Scientist: The target is the PPC domain-containing protein from a Marinimicrobia bacterium.

Target sequence: MQYKSDGDTYIISVEQNESVMETLTEFSKEHAIKNGQLSGIGAISDIEIGAYDLGTQEYTRALLKDTWELVSFQGNILLKDNEPFVHAHVTISNHQFETRGGHLFDATVAIVGEFILRKISTDGKRELNPSIGLACMAFDL

Starting minibinder: VSSSDDDRYGLAEQLRRMSREDRDRYLRRYKTRGEKYLKQNLRDLPEKDREEILEMYREFVKQ

Predicted starting complex, target first:
């Protein structure tokens, strides 16, 4: 990966054959980013997305081998177990312009991965909400 | 109907239906960060399915 910074803003290139979520998570750890906003575009493959079912408390998961356009990556970073945790949803499209989307577990950059990370100077965290079954935003208000 | 590879089946079943090459490519993603990273991504799964995938992973990394 490569990057440039301007104050609290980072322009990040996740390179071909690199993991999107792994790379962004490790970047956040290395730069002491506790909270933040992420957005991105590119082309990705080996995509794992999910849709959460509250009744079963499980994700329906899709594994997509082929290359898709990363039309949108919308994410945030909060602390989970005292580490930066990237939470993201994506919209992707194929060569027929069919659209899929959901919670992103991970994907591999197939061509380019272009991200903006904006650091937010807070220490907000996620905690397990048992009634939902997910680590939800938790604030000490 | 036959949305092929993704939305009718749990993750363990999707991995079983894959070719060995495709399954190995999925598991290889977790080789660098190790089993702990994979376990975190499987937290929502039933224990039986999670254990099955972890066994697939352990066999993969033995090679």
């Amino acid at each position: 990966m490569q990057y440039k910074s301007d104050g609290d803003t980072y322009i990040i290139s996740v390179e071909q054959n690199e993991s999107v979520m792994e790379t962004l998570t490790e970047f956040s750890k290395e730069h002491a980013i506790k909270n933040g906003q992420l957005s991105g575009i590119g082309a990705i493959s080996d995509i794992e997305i999910g849709a959460y079912d509250l009744g079963t408390q499980e994700y329906t998961r899709a594994l997509l081998k082929d290359t898709w356009e990363l039309v949108s990556f919308q994410g945030n970073i909060l602390l989970k177990d005292n580490e930066p945790f990237v939470h993201a949803h994506v919209t992707i499209s194929n060569h027929q312009f069919e659209t899929r989307g959901g919670h992103l577990f991970d994907a591999t950059v197939a061509i380019v991965g272009e991200f903006i990370l904006r650091k937010i100077s807070t220490d907000g965290k996620r905690e397990l909400n048992p009634s939902i079954g997910l680590a939800c935003m938790a604030f000490d208000l | 109907v036959s949305s092929s590879d993704d939305d009718r089946y749990g993750l363990a079943e999707q991995l079983r239906r894959m070719s060995r090459e495709d399954r190995d490519r999925y598991l290889r993603r977790y080789k660098t960060r190790g089993e702990k990273y994979l376990k975190q991504n499987l937290r929502d799964l039933p224990e039986k399915d999670r254990e099955e995938i972890l066994e697939m992973y352990r066999e993969f990394v033995k090679q």

Colleague: All structures and outcomes here are computed predictions, not measurements.

Scientist: What does D44A do in the binder's loop after helix 3?

Colleague: It comes out behind in the prediction, so the starting design remains the baseline. Asp44 forms a salt bridge with target Arg61 and hydrogen-bonds to the backbone of target Tyr59. Alanine's methyl group can do neither, which may explain why the variant has no reliable placement.

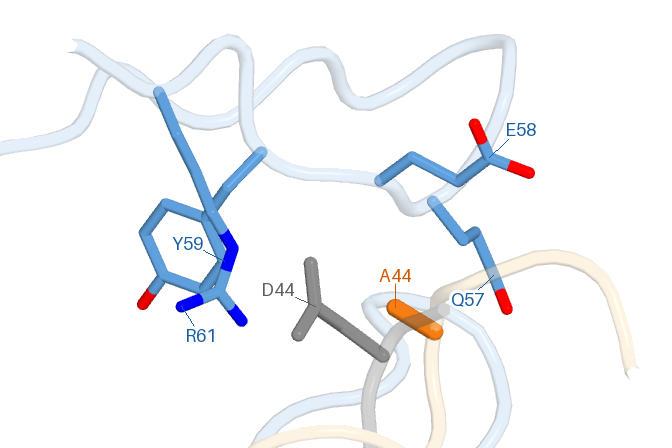
D44A beside target Tyr59 and Arg61, with the old side chain gray, the new one orange and target residues blue. Each close-up shows one of several predicted models, with close polar atoms joined by dashes; the description keeps to bonds found in a majority of the models.

Scientist: And D22T in helix 2 with N41H in helix 3?

Colleague: That pair comes out ahead and becomes the baseline. His41 keeps asparagine's backbone hydrogen bond to target Arg61, while its ring adds hydrogen bonds to target Glu48 and Arg61 and rests against Phe105. Thr22 still touches target Lys65 but gives up aspartate's salt bridge. Histidine looks the likelier contributor, though neither mutation is tested alone.

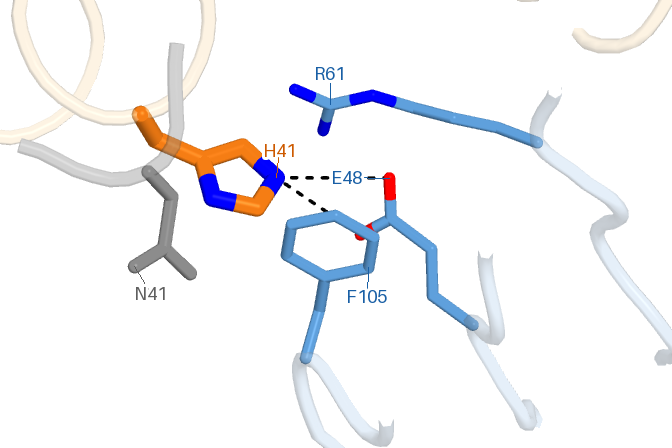
N41H with target Glu48, Arg61 and Phe105.

Scientist: How about D6Q, near the binder's N-terminus, with H41I?

Colleague: The prediction puts it far behind, with no dependable pose. Asp6 has no steady target contact, so suspicion falls on Ile41, which cannot reproduce histidine's side-chain hydrogen bonds.

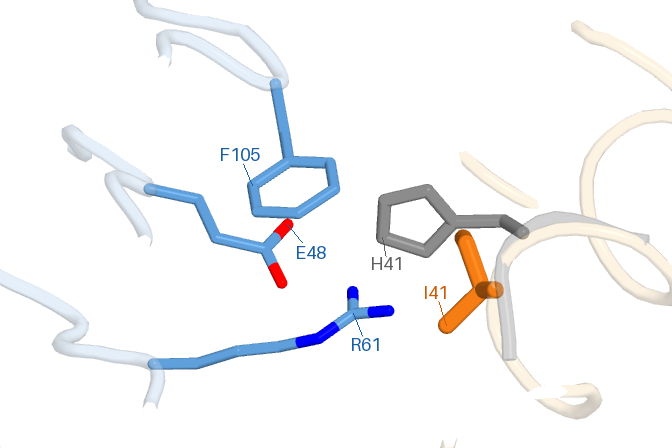
H41I laid onto the baseline pose, near target Glu48, Arg61 and Phe105.

Scientist: What about L11K and L15I in helix 1?

Colleague: They come out far behind, and the binder's position becomes uncertain. Both leucines lie against target Leu63, and Leu11 also meets target Arg61. Lysine could be repelled by that arginine, and isoleucine may fit the hydrophobic patch less well.

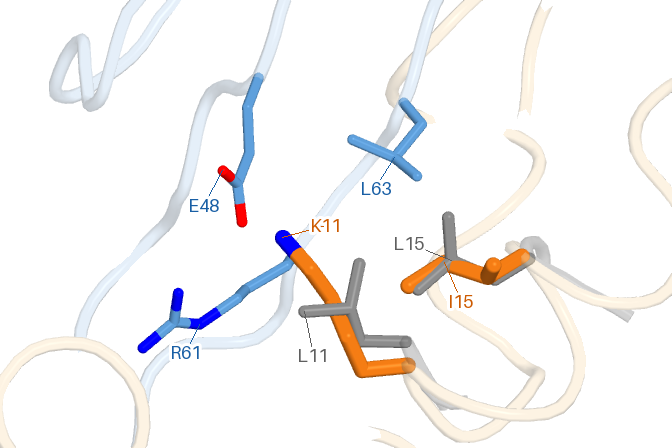
L11K and L15I laid onto the baseline pose, near target Arg61 and Leu63.

Scientist: In the same helix, L11H with Q14F?

Colleague: Also far behind in the prediction, without a convincing complex. Gln14 hydrogen-bonds to the backbone of target Arg61 and Leu63, which phenylalanine's side chain cannot do, and His11 puts a polar ring where leucine packed. Either could be responsible.

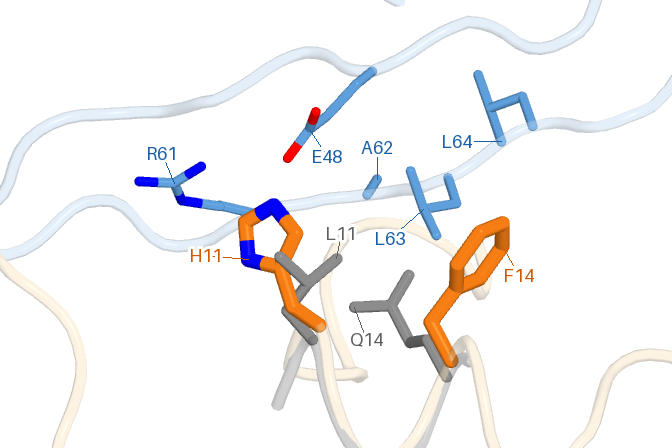
L11H and Q14F laid onto the baseline pose, near target Arg61, Ala62 and Leu63.

Scientist: What happens with Q14N and H41R?

Colleague: This variant lands far behind and cannot be placed reliably. Asparagine keeps the amide but may be too short to reach the target backbone. Arginine replaces histidine's compact ring with a long, positive side chain, plausibly unwelcome beside target Arg61.

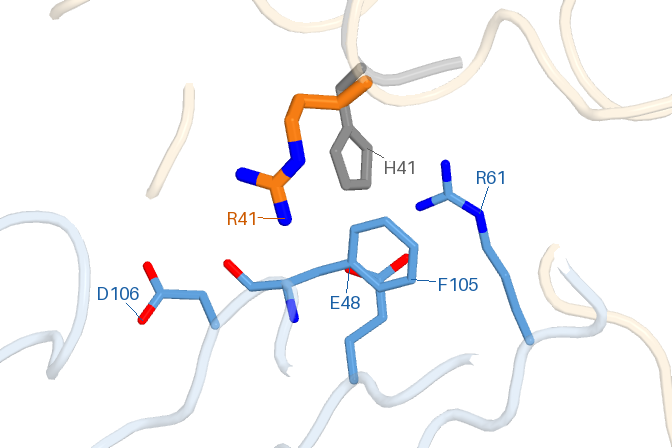
H41R with target Glu48, Arg61 and Phe105.

Scientist: And L42I in helix 3, with P46Q in the following loop?

Colleague: It comes out about level, so the baseline stays. Either side chain at binder position 42 only grazes target Arg61, and Gln46 brushes target Glu58 where proline packed against it. Neither contact seems decisive.

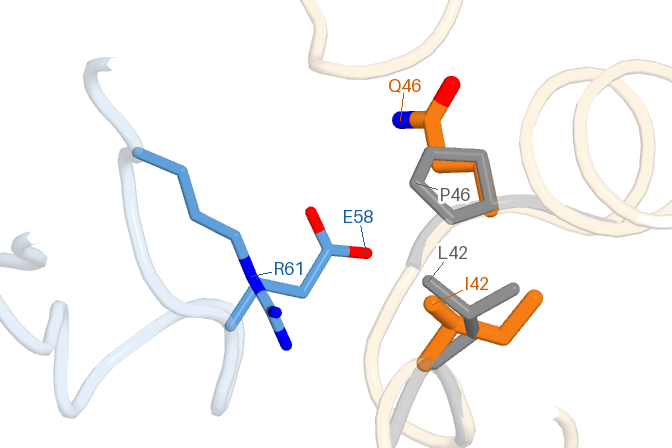
P46Q and L42I with target Glu58 and Arg61.

Scientist: What does L11I do alone?

Colleague: It falls far behind in the prediction. Leucine's packing against target Arg61 and Leu63 gives way to an uncertain pose. Isoleucine is similarly hydrophobic but branches nearer the backbone, so shape or helix preference probably matters here.

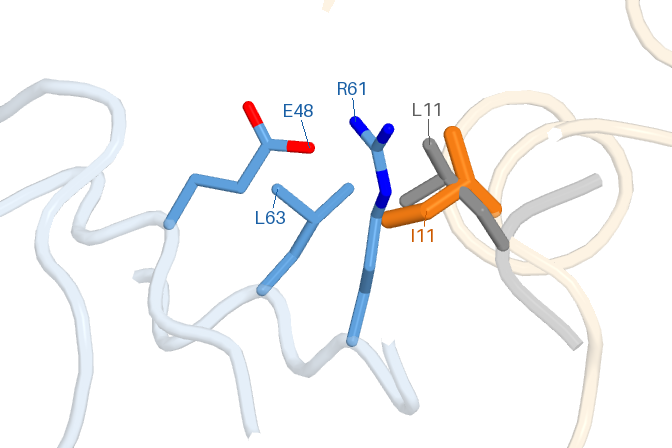
L11I with target Glu48, Arg61 and Leu63.

Scientist: How does H41R fare with the loop mutation L45F?

Colleague: Far behind, with no trustworthy placement. Binder His41 and Leu45 both contact target Arg61. Arginine may again disrupt histidine's hydrogen bonding, and phenylalanine could crowd the site, but their effects cannot be separated.

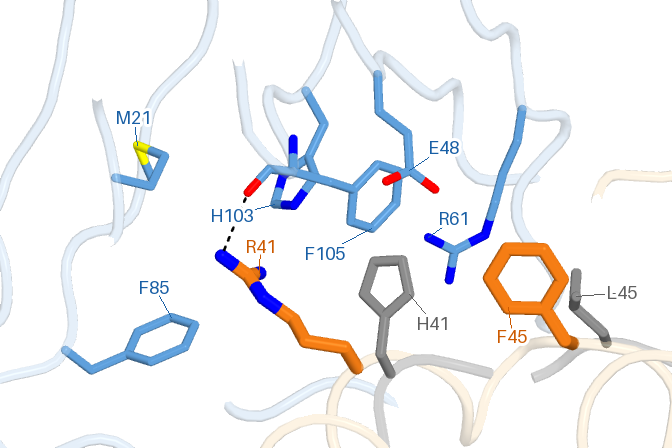
H41R and L45F with target residues including Glu48, Arg61 and Phe105.

Scientist: What about L15Y in helix 1?

Colleague: Tyrosine comes out ahead in the prediction and joins the baseline. Like leucine, it rests on target Leu63, which binder Gln14 now packs against too. Binder Tyr26 trades its contacts with target Glu48 for packing on Asp46 and a hydrogen bond to the Ile47 backbone, while binder Leu45 eases off target Arg61. The larger ring may help by resettling its neighbours.

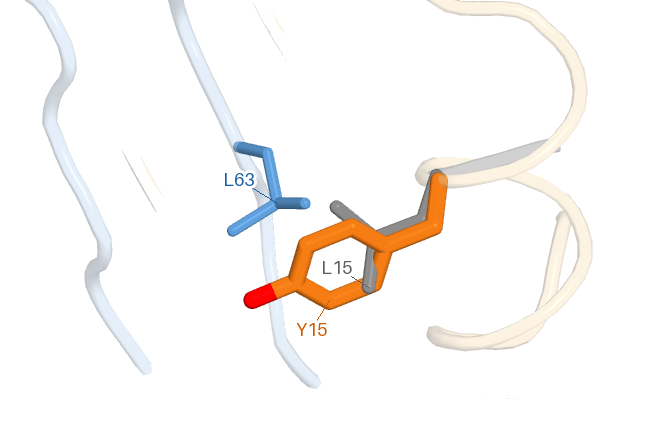
L15Y with target Leu63.

Scientist: And Y30F in helix 2, together with L45V?

Colleague: The variant comes out ahead, and both mutations carry forward. Phe30 loses tyrosine's faint contact with target Glu48, and Val45 skims target Arg61 as leucine did. Binder Arg33 also comes near the like-charged target Lys29. These contacts don't explain the gain.

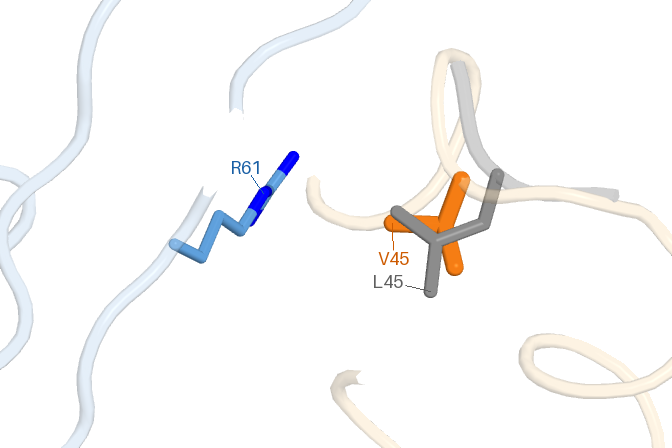
L45V with target Arg61.

Scientist: What comes of L11I with H41L?

Colleague: It ends up far behind, its pose unresolved. L11I was already costly alone, and Leu41 lacks the ring nitrogens that hydrogen-bond to target Glu48 and Arg61. Its share of the loss is unknown.

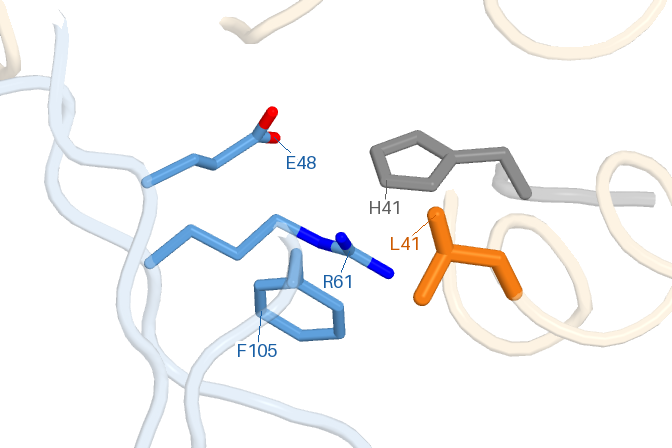
H41L with target Glu48, Arg61 and Phe105.

Scientist: How about D44I in the loop?

Colleague: The prediction leaves it far behind, with no clear docking. Asp44 touches target Glu58, bonds to the Tyr59 backbone and pairs with Arg61. Since alanine also loses ground, the carboxylate seems to matter more than bulk.

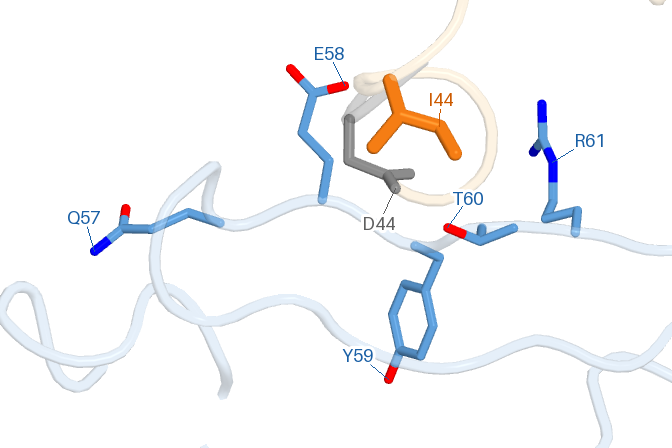
D44I with target Glu58, Tyr59 and Arg61.

Scientist: And R8L, before helix 1, with Y26G in helix 2?

Colleague: Together they come out far behind and lack a reliable pose. Arg8 only brushes target Thr60, whereas Tyr26 lies against target Asp46, Ile47 and Leu63 and hydrogen-bonds to the backbone of Ile47 and Leu64. Glycine removes that side chain and may loosen the helix, making it the likelier cause.

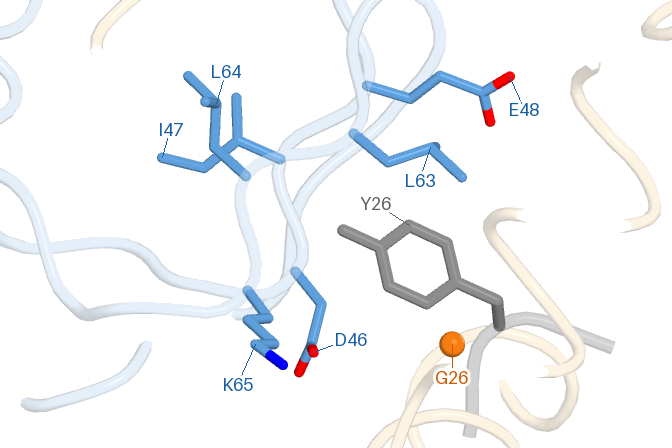
Y26G with target Asp46, Ile47, Leu63 and Leu64.

Scientist: What does Y26K do by itself?

Colleague: It too is far behind in the prediction, with the placement in doubt. Lysine is long and could pair with target Asp46, yet apparently cannot replace a flat ring whose hydroxyl reaches the target backbone.

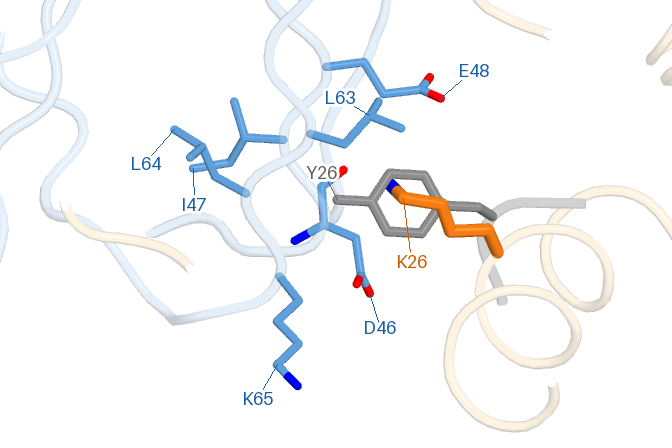
Y26K with target Asp46, Ile47, Leu63 and Leu64.

Scientist: What about Q14F with the helix 2 mutation R33K?

Colleague: That combination comes out far behind, without a credible complex. Lys33 retains the positive charge that arginine held near target Lys29. The likelier problem is Phe14, which cannot supply glutamine's hydrogen bonds to the backbone of target Arg61 and Leu63.

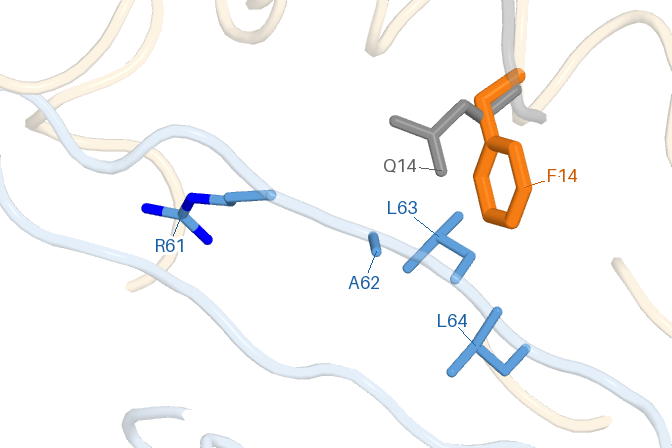
Q14F laid onto the baseline pose, near target Arg61, Ala62 and Leu63.

Scientist: Which design is best overall?

Colleague: The one carrying L15Y, D22T, Y30F, N41H and L45V. It comes out far ahead of the start, with a confidently predicted interface.

Final sequence: VSSSDDDRYGLAEQYRRMSRETRDRYLRRFKTRGEKYLKQHLRDVPEKDREEILEMYREFVKQ

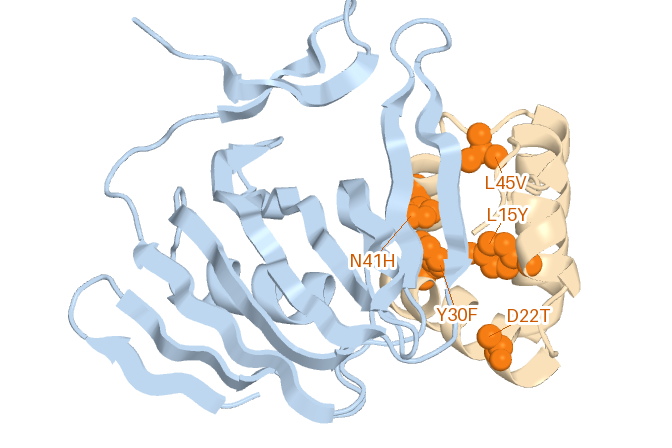
The final complex, with the target pale blue, the binder pale orange and side chains that differ from the start as orange spheres.

Scientist: So what does this target want from a binder?

Colleague: The predictions favor close packing and hydrogen bonding around the target strand bearing Arg61 and Leu63. Single mutations give the clearest evidence on the binder side: leucine's shape at position 11, tyrosine over leucine at 15, a tyrosine at 26 that reaches the target backbone, and aspartate at 44 to pair with target Arg61.

Paired mutations suggest keeping Gln14's amide for the target backbone and His41's polar ring among target Glu48, Arg61 and Phe105. Binder Arg25 and Arg29 engage target Asp46, but no variant tests them.

The predictions disfavor isoleucine at 11, lysine at 26 and nonpolar replacements at 44. Less certainly, they argue against shortening Gln14 or making it aromatic, and against an aliphatic residue or arginine at 41.